The target is the Trk system potassium uptake protein TrkA.

Target sequence: MYIIIAGVGVIGQQITKILVENKHDVVAVDKNREICESIYAETGALTILGNATDIYVLEQAGAKKADAVICLMHHAADNIACALLAKSLGVPRVISRLRNPAYEGAYRLAGVTGIVRMADLLVNELMMEIEQPKIRKVVTLGSGKAEIYAVKIPPKAKSVGMSIKEIAEKKNFPEQCVFVGNYDEDKGNFQIPRGGNVLHEGDMVFLVSTSQYIKQAADFLTRMK

Starting minibinder sequence: SAEYRRRLLFTMVANIDIGQSADTILDPAGLRRLRRVADELGYDREIRVFHRGNFVRIVVDPK

Modelled complex:
């Protein structure tokens, strides 16, 4: 792919490095001289010293031929301006990080096609570390109609030693919850389970469910002997 | 690849209008490659390069 990275701070440098390693055509744009020197030295990517809110800089970066522009500048106003200009130049995909949720509407109006909500990601991760909940919401599906949940199997749970098939056949396990993953954190093994797969103590199980049924499923899985 | 990098650098230069400039990092080997590609493609403008510390400013003029 042909990709323009607008704003190449810490996150942008790591993304640029990975994209170059994956054989993409990458142009890095930043107004800071030291940042431009660093990204060029680390990645060898074509680097333009300029402001990504300048239409001529975006044209020189090849926005008219680019598959995507990634907006990673610090200020929302700069990302909005870059997105508007990229869309006006015919860029089909504009991806931006969103720091302050209050700007989401403006990002959508500017033509941002992919929004990465930093506050949601950070808050979710920190709450998991703080509270260590039994039921962890990992991914939202279908615009909030379903989620992927993670549930840790405690050492003396009745579910330890049961197969996925046995659990799914139990009357008090909701048929609306489906196992989609099983992770043994101690061994680093991840598995897409089949009906014959057996649960072990300390396993992290992943379920597709709605909020309505996940508590019942988690109570079944975590209930002590 | 080397082919993609060569294409990107020339694309940047080809998108510089007369009266504009682009600031980039380009070593002497990269500049030689740029001039070779421009000649191979029959680029119809003169490429001038001015050093600005660790950066170069590229300007194009009519031949």
């Amino acid at each position: 792919m042909y990709i323009i990275i607008a704003g190449v701070g810490v996150i942008g440098q790591q993304i640029t490095k990975i994209l170059v390693e994956n054989k993409h055509d990458v142009v890095a744009v930043d107004k800071n001289r030291e940042i431009c020197e660093s990204i060029y030295a680390e990645t060898g990517a074509l680097t333009i010293l300029g402001n990504a809110t300048d239409i001529y800089v975006l044209e020189q970066a090849g926005a008219k031929k680019a598959d995507a522009v990634i907006c990673l500048m610090h200020h929302a106003a700069d990302n909005i301006a870059c997105a508007l200009l990229a869309k006006s130049l015919g860029v089909p995909r504009v991806i931006s990080r969103l720091r302050n949720p209050a700007y989401e509407g403006a990002y959508r109006l500017a033509g941002v096609t992919g929004i990465v909500r930093m506050a949601d990601l950070l808050v979710n991760e920190l709450m998991m570390e703080i509270e260590q909940p039994k039921i962890r919401k990992v991914v939202t599906l279908g615009s909030g109609k379903a989620e992927i949940y993670a549930v840790k199997i405690p050492p003396k749970a009745k579910s330890v030693g049961m197969s996925i098939k046995e659990i799914a056949e139990k009357k008090n396990f909701p048929e609306q919850c489906v196992f989609v993953g099983n992770y043994d954190e101690d061994k680093g093994n991840f598995q897409i389970p089949r009906g014959g797969n057996v649960l072990h103590e300390g396993d992290m199980v992943f379920l597709v469910s709605t909020s309505q049924y996940i508590k019942q499923a988690a109570d079944f899985l975590t209930r002590m002997k | 690849s080397a082919e993609y990098r060569r294409r990107l650098l020339f694309t940047m230069v080809a998108n510089i209008d007369i009266g504009q400039s682009a600031d980039t990092i380009l070593d002497p080997a990269g500049l030689r490659r740029l001039r070779r590609v421009a000649d191979e493609l029959g680029y119809d403008r003169e490429i001038r390069v001015f050093h600005r510390g660790n950066f170069v400013r590229i300007v194009v003029d009519p031949k």

All structures and outcomes here are computed, so each verdict reflects a prediction and not a measured affinity.

## Candidate 1: positions 12 and 25

The starting binder serves as the reference. This candidate has valine in place of both Met12, which meets target Leu46, Ile48 and Gln60 from the first helix, and Ile25, which meets target Glu37 and Tyr40 from the first strand. Predicted affinity falls sharply, and no reliable binding mode emerges. Valine may be too short for either patch, though the two effects cannot be separated.

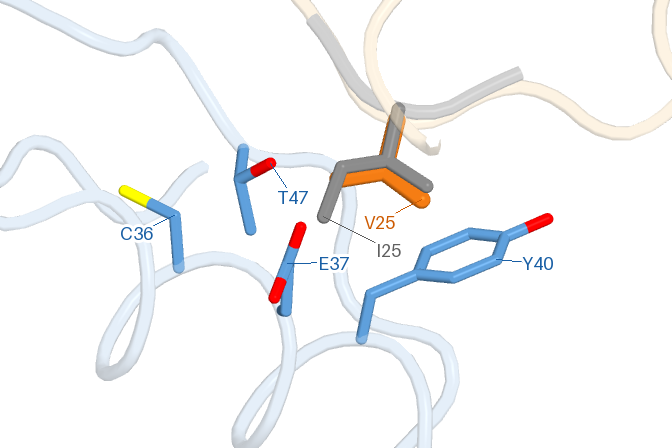
Valine (orange) in place of binder Ile25 (gray), with target Cys36, Glu37, Tyr40 and Thr47 (blue). Each close-up shows one of several predicted models, with close polar atoms joined by dashes; the description keeps to bonds found in a majority of the models.

## Candidate 2: positions 27 and 55

The binder takes isoleucine in place of Asp27, a loop residue with no lasting target contact, and tyrosine in place of Phe55, which rests on target Arg33, Cys36, Glu37 and Leu49 from the third strand. The pair is predicted to destabilize the complex severely, leaving its geometry uncertain. Burying a hydroxyl may be costly, or the loop may need its aspartate.

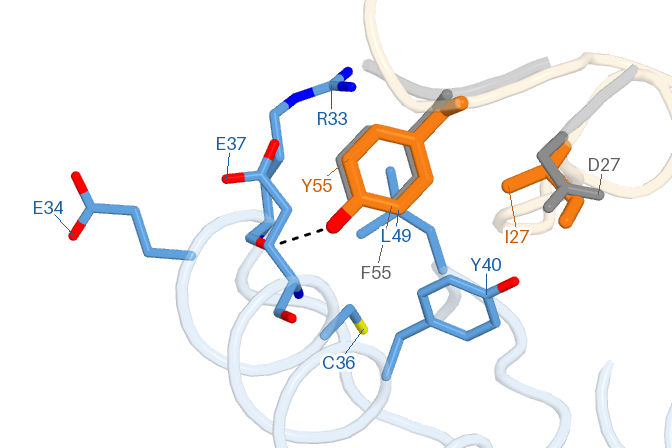
Tyrosine in place of binder Phe55 and isoleucine in place of Asp27, with target Arg33, Glu37, Tyr40 and Leu49.

## Candidate 3: position 17

Arginine in place of Asp17 alters a binder loop residue that has no consistent partner on the target. Predicted affinity rises, and this candidate becomes the reference. Arg17 lies against target Tyr56 and forms a salt bridge with Glu59. Its reach and positive charge probably gain more than its closeness to target Lys64 costs.

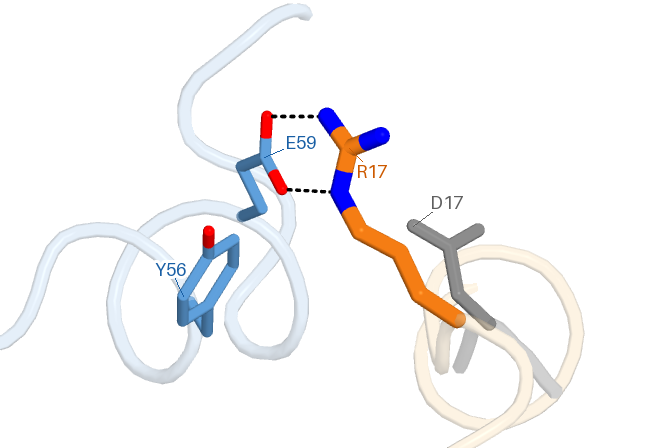
Arginine in place of binder Asp17, with target Tyr56 and Glu59.

## Candidate 4: position 17

Methionine in place of Arg17 changes the same loop residue, now in contact with target Tyr56 and Glu59. The candidate is predicted to bind far more weakly and cannot be placed reliably. Methionine is long but cannot form the salt bridge. That is probably only part of the reason, since the starting binder docks without it.

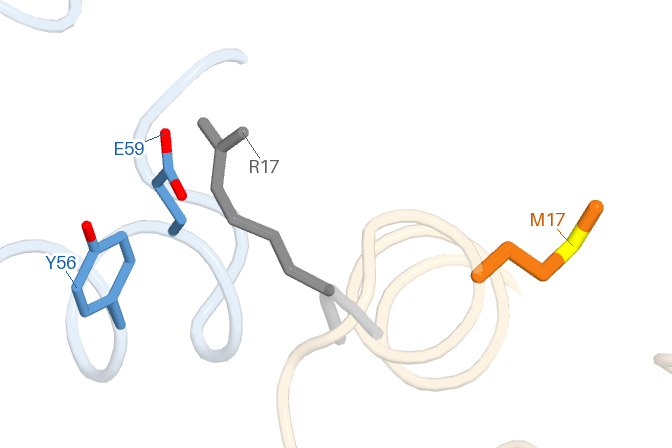
Methionine in place of binder Arg17, overlaid on the reference pose, with target Tyr56 and Glu59.

## Candidate 5: position 5

The binder's first helix receives glutamate in place of Arg5, which only grazes target Gly44. The mutation is predicted to stabilize the complex and joins Arg17 in the reference. Glu5 finds no regular partner, but binder Asp27 gains a backbone hydrogen bond to target Tyr40. The benefit seems indirect, perhaps from a shift in charge balance or seating.

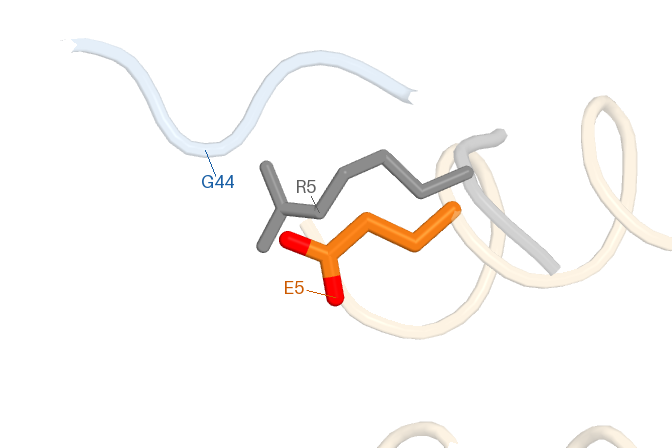
Glutamate in place of binder Arg5, with target Gly44.

## Candidate 6: positions 9 and 24

Alanine in place of Leu9 shortens a helix residue that brushes target Leu46. Lysine in place of Thr24 changes a strand residue that hydrogen-bonds to the backbone of target Thr47. Predicted affinity is much lower, with no dependable model of the complex. Losing threonine's hydrogen bond may loosen the strand, although the missing leucine could also matter.

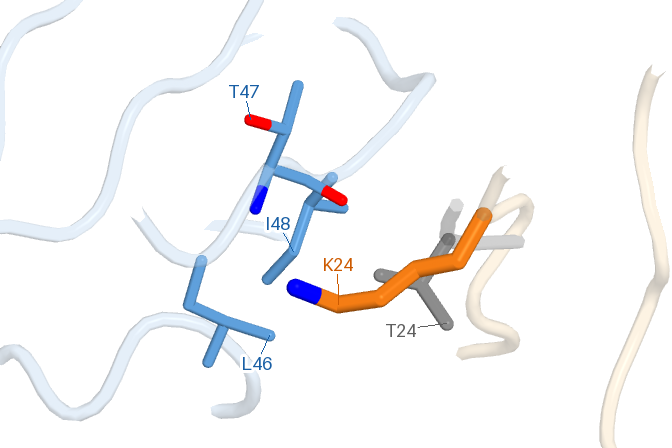
Lysine in place of binder Thr24, overlaid on the reference pose, with target Leu46, Thr47 and Ile48.

## Candidate 7: position 11

Here the binder helix has valine in place of Thr11, which leans on target Lys65. Predicted affinity is essentially unchanged, and the reference keeps threonine. Valine preserves the contact, suggesting that shape matters more than the hydroxyl. Elsewhere, binder Glu5 gains a hydrogen bond to target Tyr40, while binder Asn15 loses one to the backbone of target Glu59.

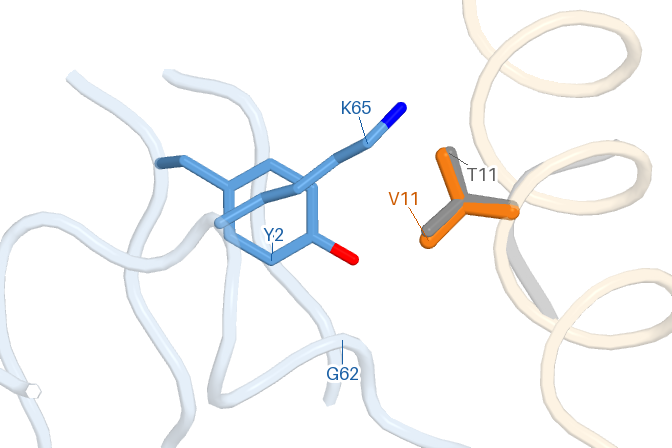
Valine in place of binder Thr11, with target Tyr2, Gly62 and Lys65.

## Candidate 8: position 16

Tyrosine in place of Ile16 changes a binder loop residue that sits against target Gln60. This is predicted to destabilize the complex greatly, and the binder's position becomes uncertain. A long aromatic side chain may not fit where the compact isoleucine does.

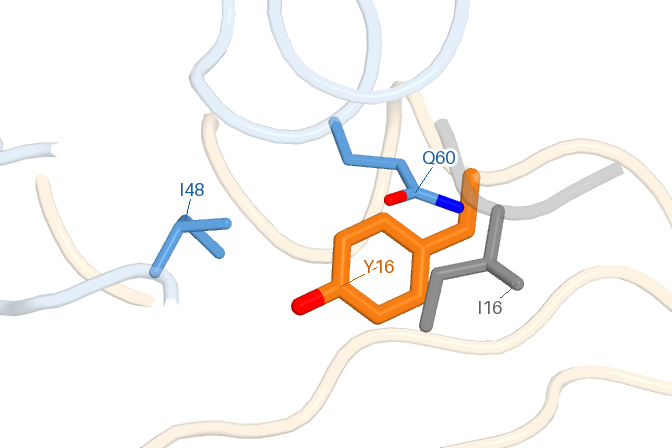
Tyrosine in place of binder Ile16, with target Ile48 and Gln60.

## Candidate 9: positions 4 and 23

The helix takes isoleucine in place of Tyr4, which touches target Asp25. The first strand takes glutamate in place of Asp23, which rests on target Leu49 and pairs with its backbone. Predicted affinity falls steeply.

Both new residues keep those contacts, and Ile4 also reaches target Tyr2. Despite further gains along the binder strands, binder Leu8 leaves target Asp25, and binder Met12 leaves target Leu46 and Gln60. The helix may sit less well, though neither mutation can be singled out.

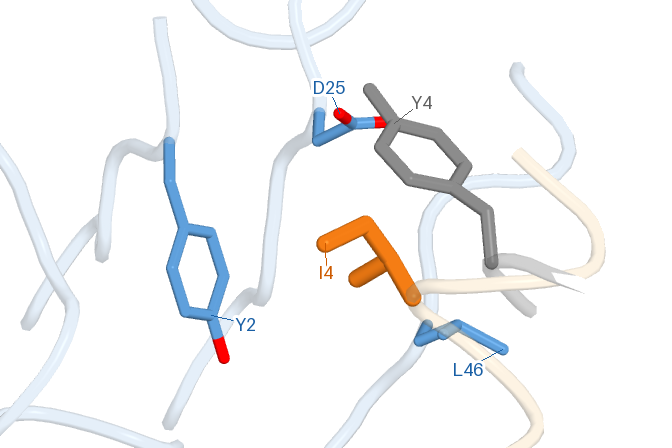
Isoleucine in place of binder Tyr4, with the reference overlaid on the new pose beside target Tyr2, Asp25 and Leu46.

## Candidate 10: position 8

This candidate has methionine in place of Leu8, a helix residue nestled among target Tyr2, Asp25, Val27 and Leu46. It is predicted to bind more weakly. Met8 retains only Leu46, and binder Tyr4 shifts from target Asp25 to Tyr40 and Leu46. Branched leucine probably fills this patch better than a flexible, linear chain.

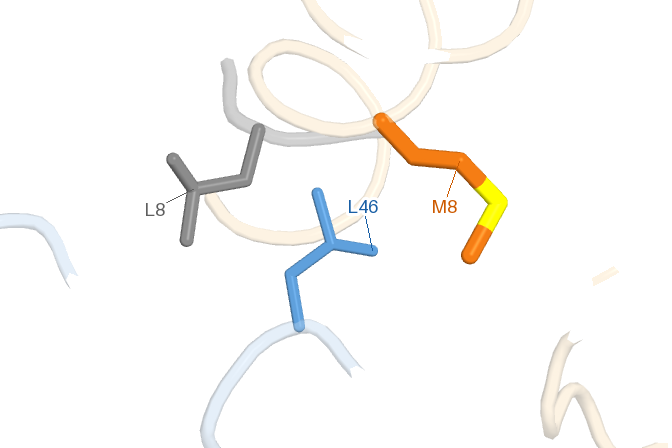
Methionine in place of binder Leu8, with the reference overlaid on the new pose beside target Leu46.

## Candidate 11: position 20

Methionine in place of Gln20 alters a first-strand residue lying against target Tyr56. Predicted affinity is far lower, and no trustworthy arrangement is found. The side chains are similar in size, so the polar amide may matter, but the original contact does not explain so large a loss.

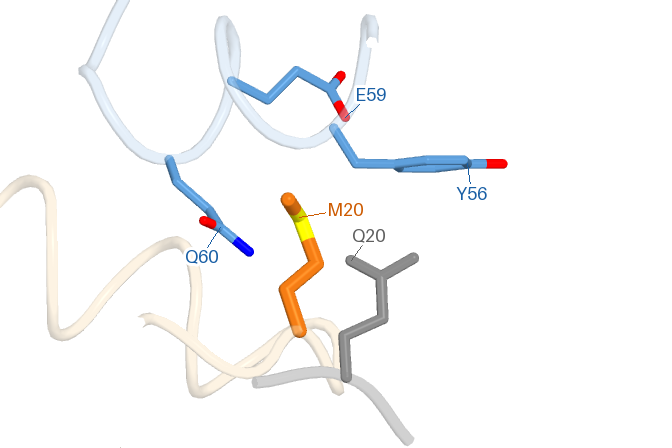
Methionine in place of binder Gln20, with target Tyr56, Glu59 and Gln60.

## Candidate 12: positions 4 and 25

The binder carries glutamine in place of Tyr4, the helix contact with target Asp25, and tyrosine in place of Ile25, the strand contact with target Glu37 and Tyr40. It is predicted to bind more tightly, and both mutations enter the reference.

Gln4 hydrogen-bonds to target Asp25 and the backbone of His24, while binder Tyr25 covers target Cys36, Glu37 and Tyr40. Binder Glu5 and Leu26 also engage Tyr40, although binder Phe55 withdraws from target Arg33, Glu37 and Leu49. Better polar pairing, broader aromatic packing or both could account for the gain.

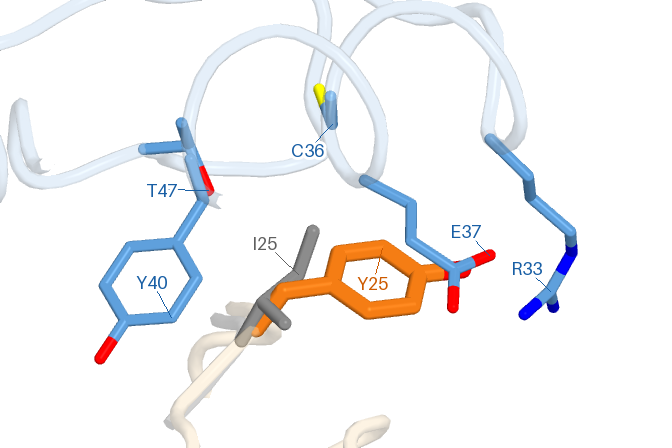
Tyrosine in place of binder Ile25, with target Arg33, Cys36, Glu37 and Tyr40.

## Candidate 13: positions 8 and 25

Phenylalanine in place of Leu8 changes the helix contact with target Tyr2, Asp25 and Leu46. Aspartate in place of Tyr25 changes the strand contact with target Cys36, Glu37 and Tyr40. Together they are predicted to destabilize the complex badly, and no clear binding mode remains. Phenylalanine may crowd its site, while aspartate gives up the ring and may repel Glu37.

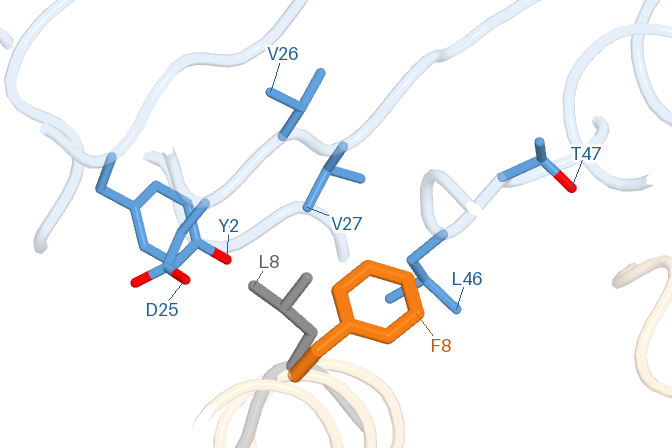
Phenylalanine in place of binder Leu8, overlaid on the reference pose, with target Tyr2, Asp25, Val27 and Leu46.

## Candidate 14: positions 5 and 26

The binder has aspartate in place of Glu5, which hydrogen-bonds to target Tyr40 from the helix, and phenylalanine in place of Leu26, which touches that tyrosine from a loop. Predicted affinity falls a long way, and the new contacts cannot be assigned reliably. Aspartate is shorter and less suited to helices, and phenylalanine may be too bulky. Either could be responsible.

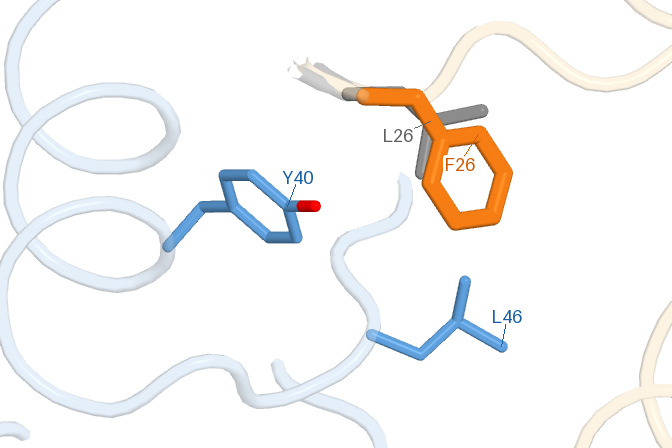
Phenylalanine in place of binder Leu26, with target Tyr40 and Leu46.

## Candidate 15: position 15

Threonine in place of Asn15 changes a helix residue that rests on target Glu59. The candidate is predicted to bind much more weakly. Thr15 hydrogen-bonds to the Glu59 backbone, but binder Met12 loses target Leu46 and binder Gln20 loses target Tyr56. Branching near the backbone may disturb the end of the helix, costing more than the new bond repays.

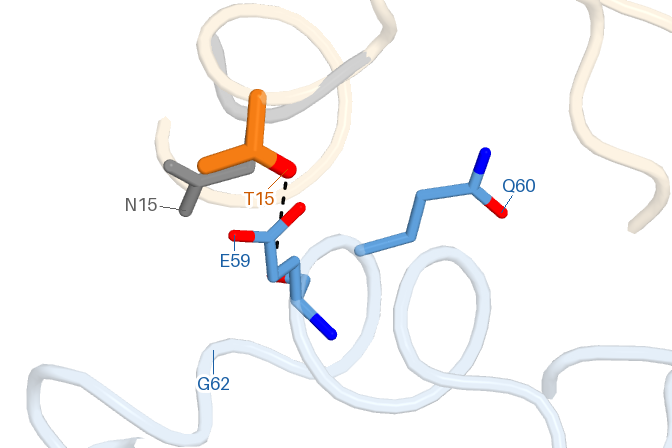
Threonine in place of binder Asn15, with target Glu59, Gln60 and Gly62.

## Candidate 16: position 22

The first strand takes valine in place of Ala22, which scarcely reaches target Gln60. Predicted affinity holds about level, so alanine stays. Val22 contacts target Ile48 and Gln60, and binder Gln20 gains a hydrogen bond to Gln60. However, binder Ile16 and Ser21 lose their hold on that residue, so the changes appear to cancel.

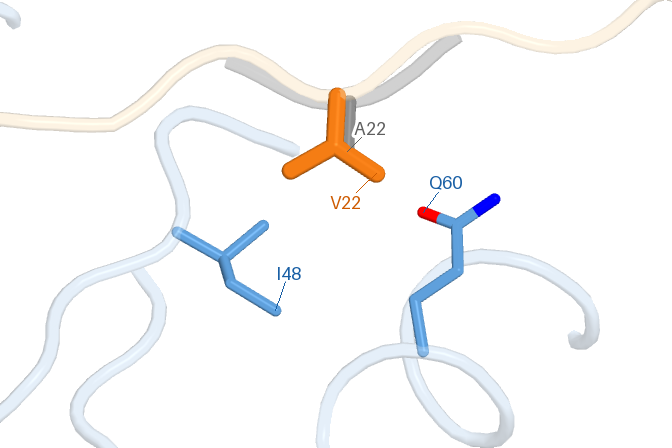
Valine in place of binder Ala22, with target Ile48 and Gln60.

## Candidate 17: position 25

Phenylalanine in place of Tyr25 removes the hydroxyl from the binder ring covering target Cys36, Glu37 and Tyr40. There is little change in predicted affinity, and the reference keeps tyrosine. Phe25 maintains these contacts and, along with binder Phe55, reaches target Arg33. The hydroxyl therefore seems dispensable.

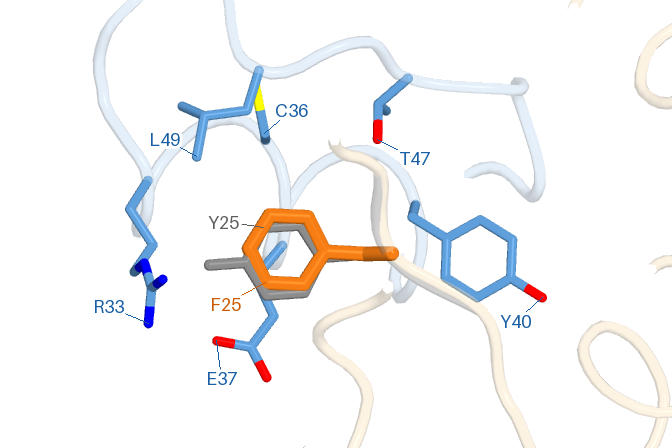
Phenylalanine in place of binder Tyr25, with target Arg33, Cys36, Glu37 and Tyr40.

## What the predictions favor

Candidate 12 is the best design overall, with much higher predicted affinity than the start. It carries glutamine in place of Tyr4, glutamate in place of Arg5, arginine in place of Asp17 and tyrosine in place of Ile25.

Final sequence: SAEQERRLLFTMVANIRIGQSADTYLDPAGLRRLRRVADELGYDREIRVFHRGNFVRIVVDPK

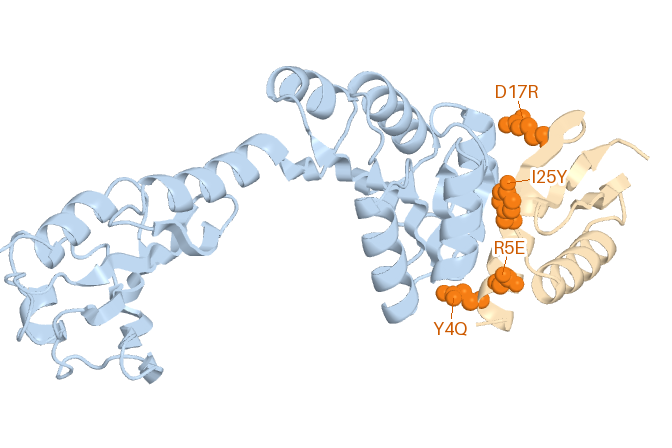
The whole final complex, with the target pale blue, the binder pale orange and side chains that differ from the start as orange spheres.

On the binder helix, the predictions favor hydrophobic packing: Leu8 against target Tyr2 and Leu46, and Met12 against target Leu46 and Ile48. Polar residues border this patch, with binder Gln4 and Arg7 engaging target Asp25, and glutamate preferred to arginine at position 5. Near target Tyr56, Glu59 and Gln60, the favored binder residues are amides at 15 and 20, isoleucine at 16 and a positively charged arginine at 17.

The binder's first strand is modelled as hydrogen-bonding to the target backbone, Asp23 to Leu49 and Thr24 to Thr47. Either tyrosine or phenylalanine at binder position 25 suits the target helix at Cys36, Glu37 and Tyr40, supported by binder Leu26 and Asp27. Valine is tolerated at 11 and 22 without clear benefit.

The predictions argue against methionine at binder positions 8, 17 and 20, threonine at 15 and tyrosine at 16. Shortening 12 or 25, enlarging 8 or 26, and placing lysine at 24 or aspartate at 25 also look unfavorable, although that evidence comes only from paired mutations.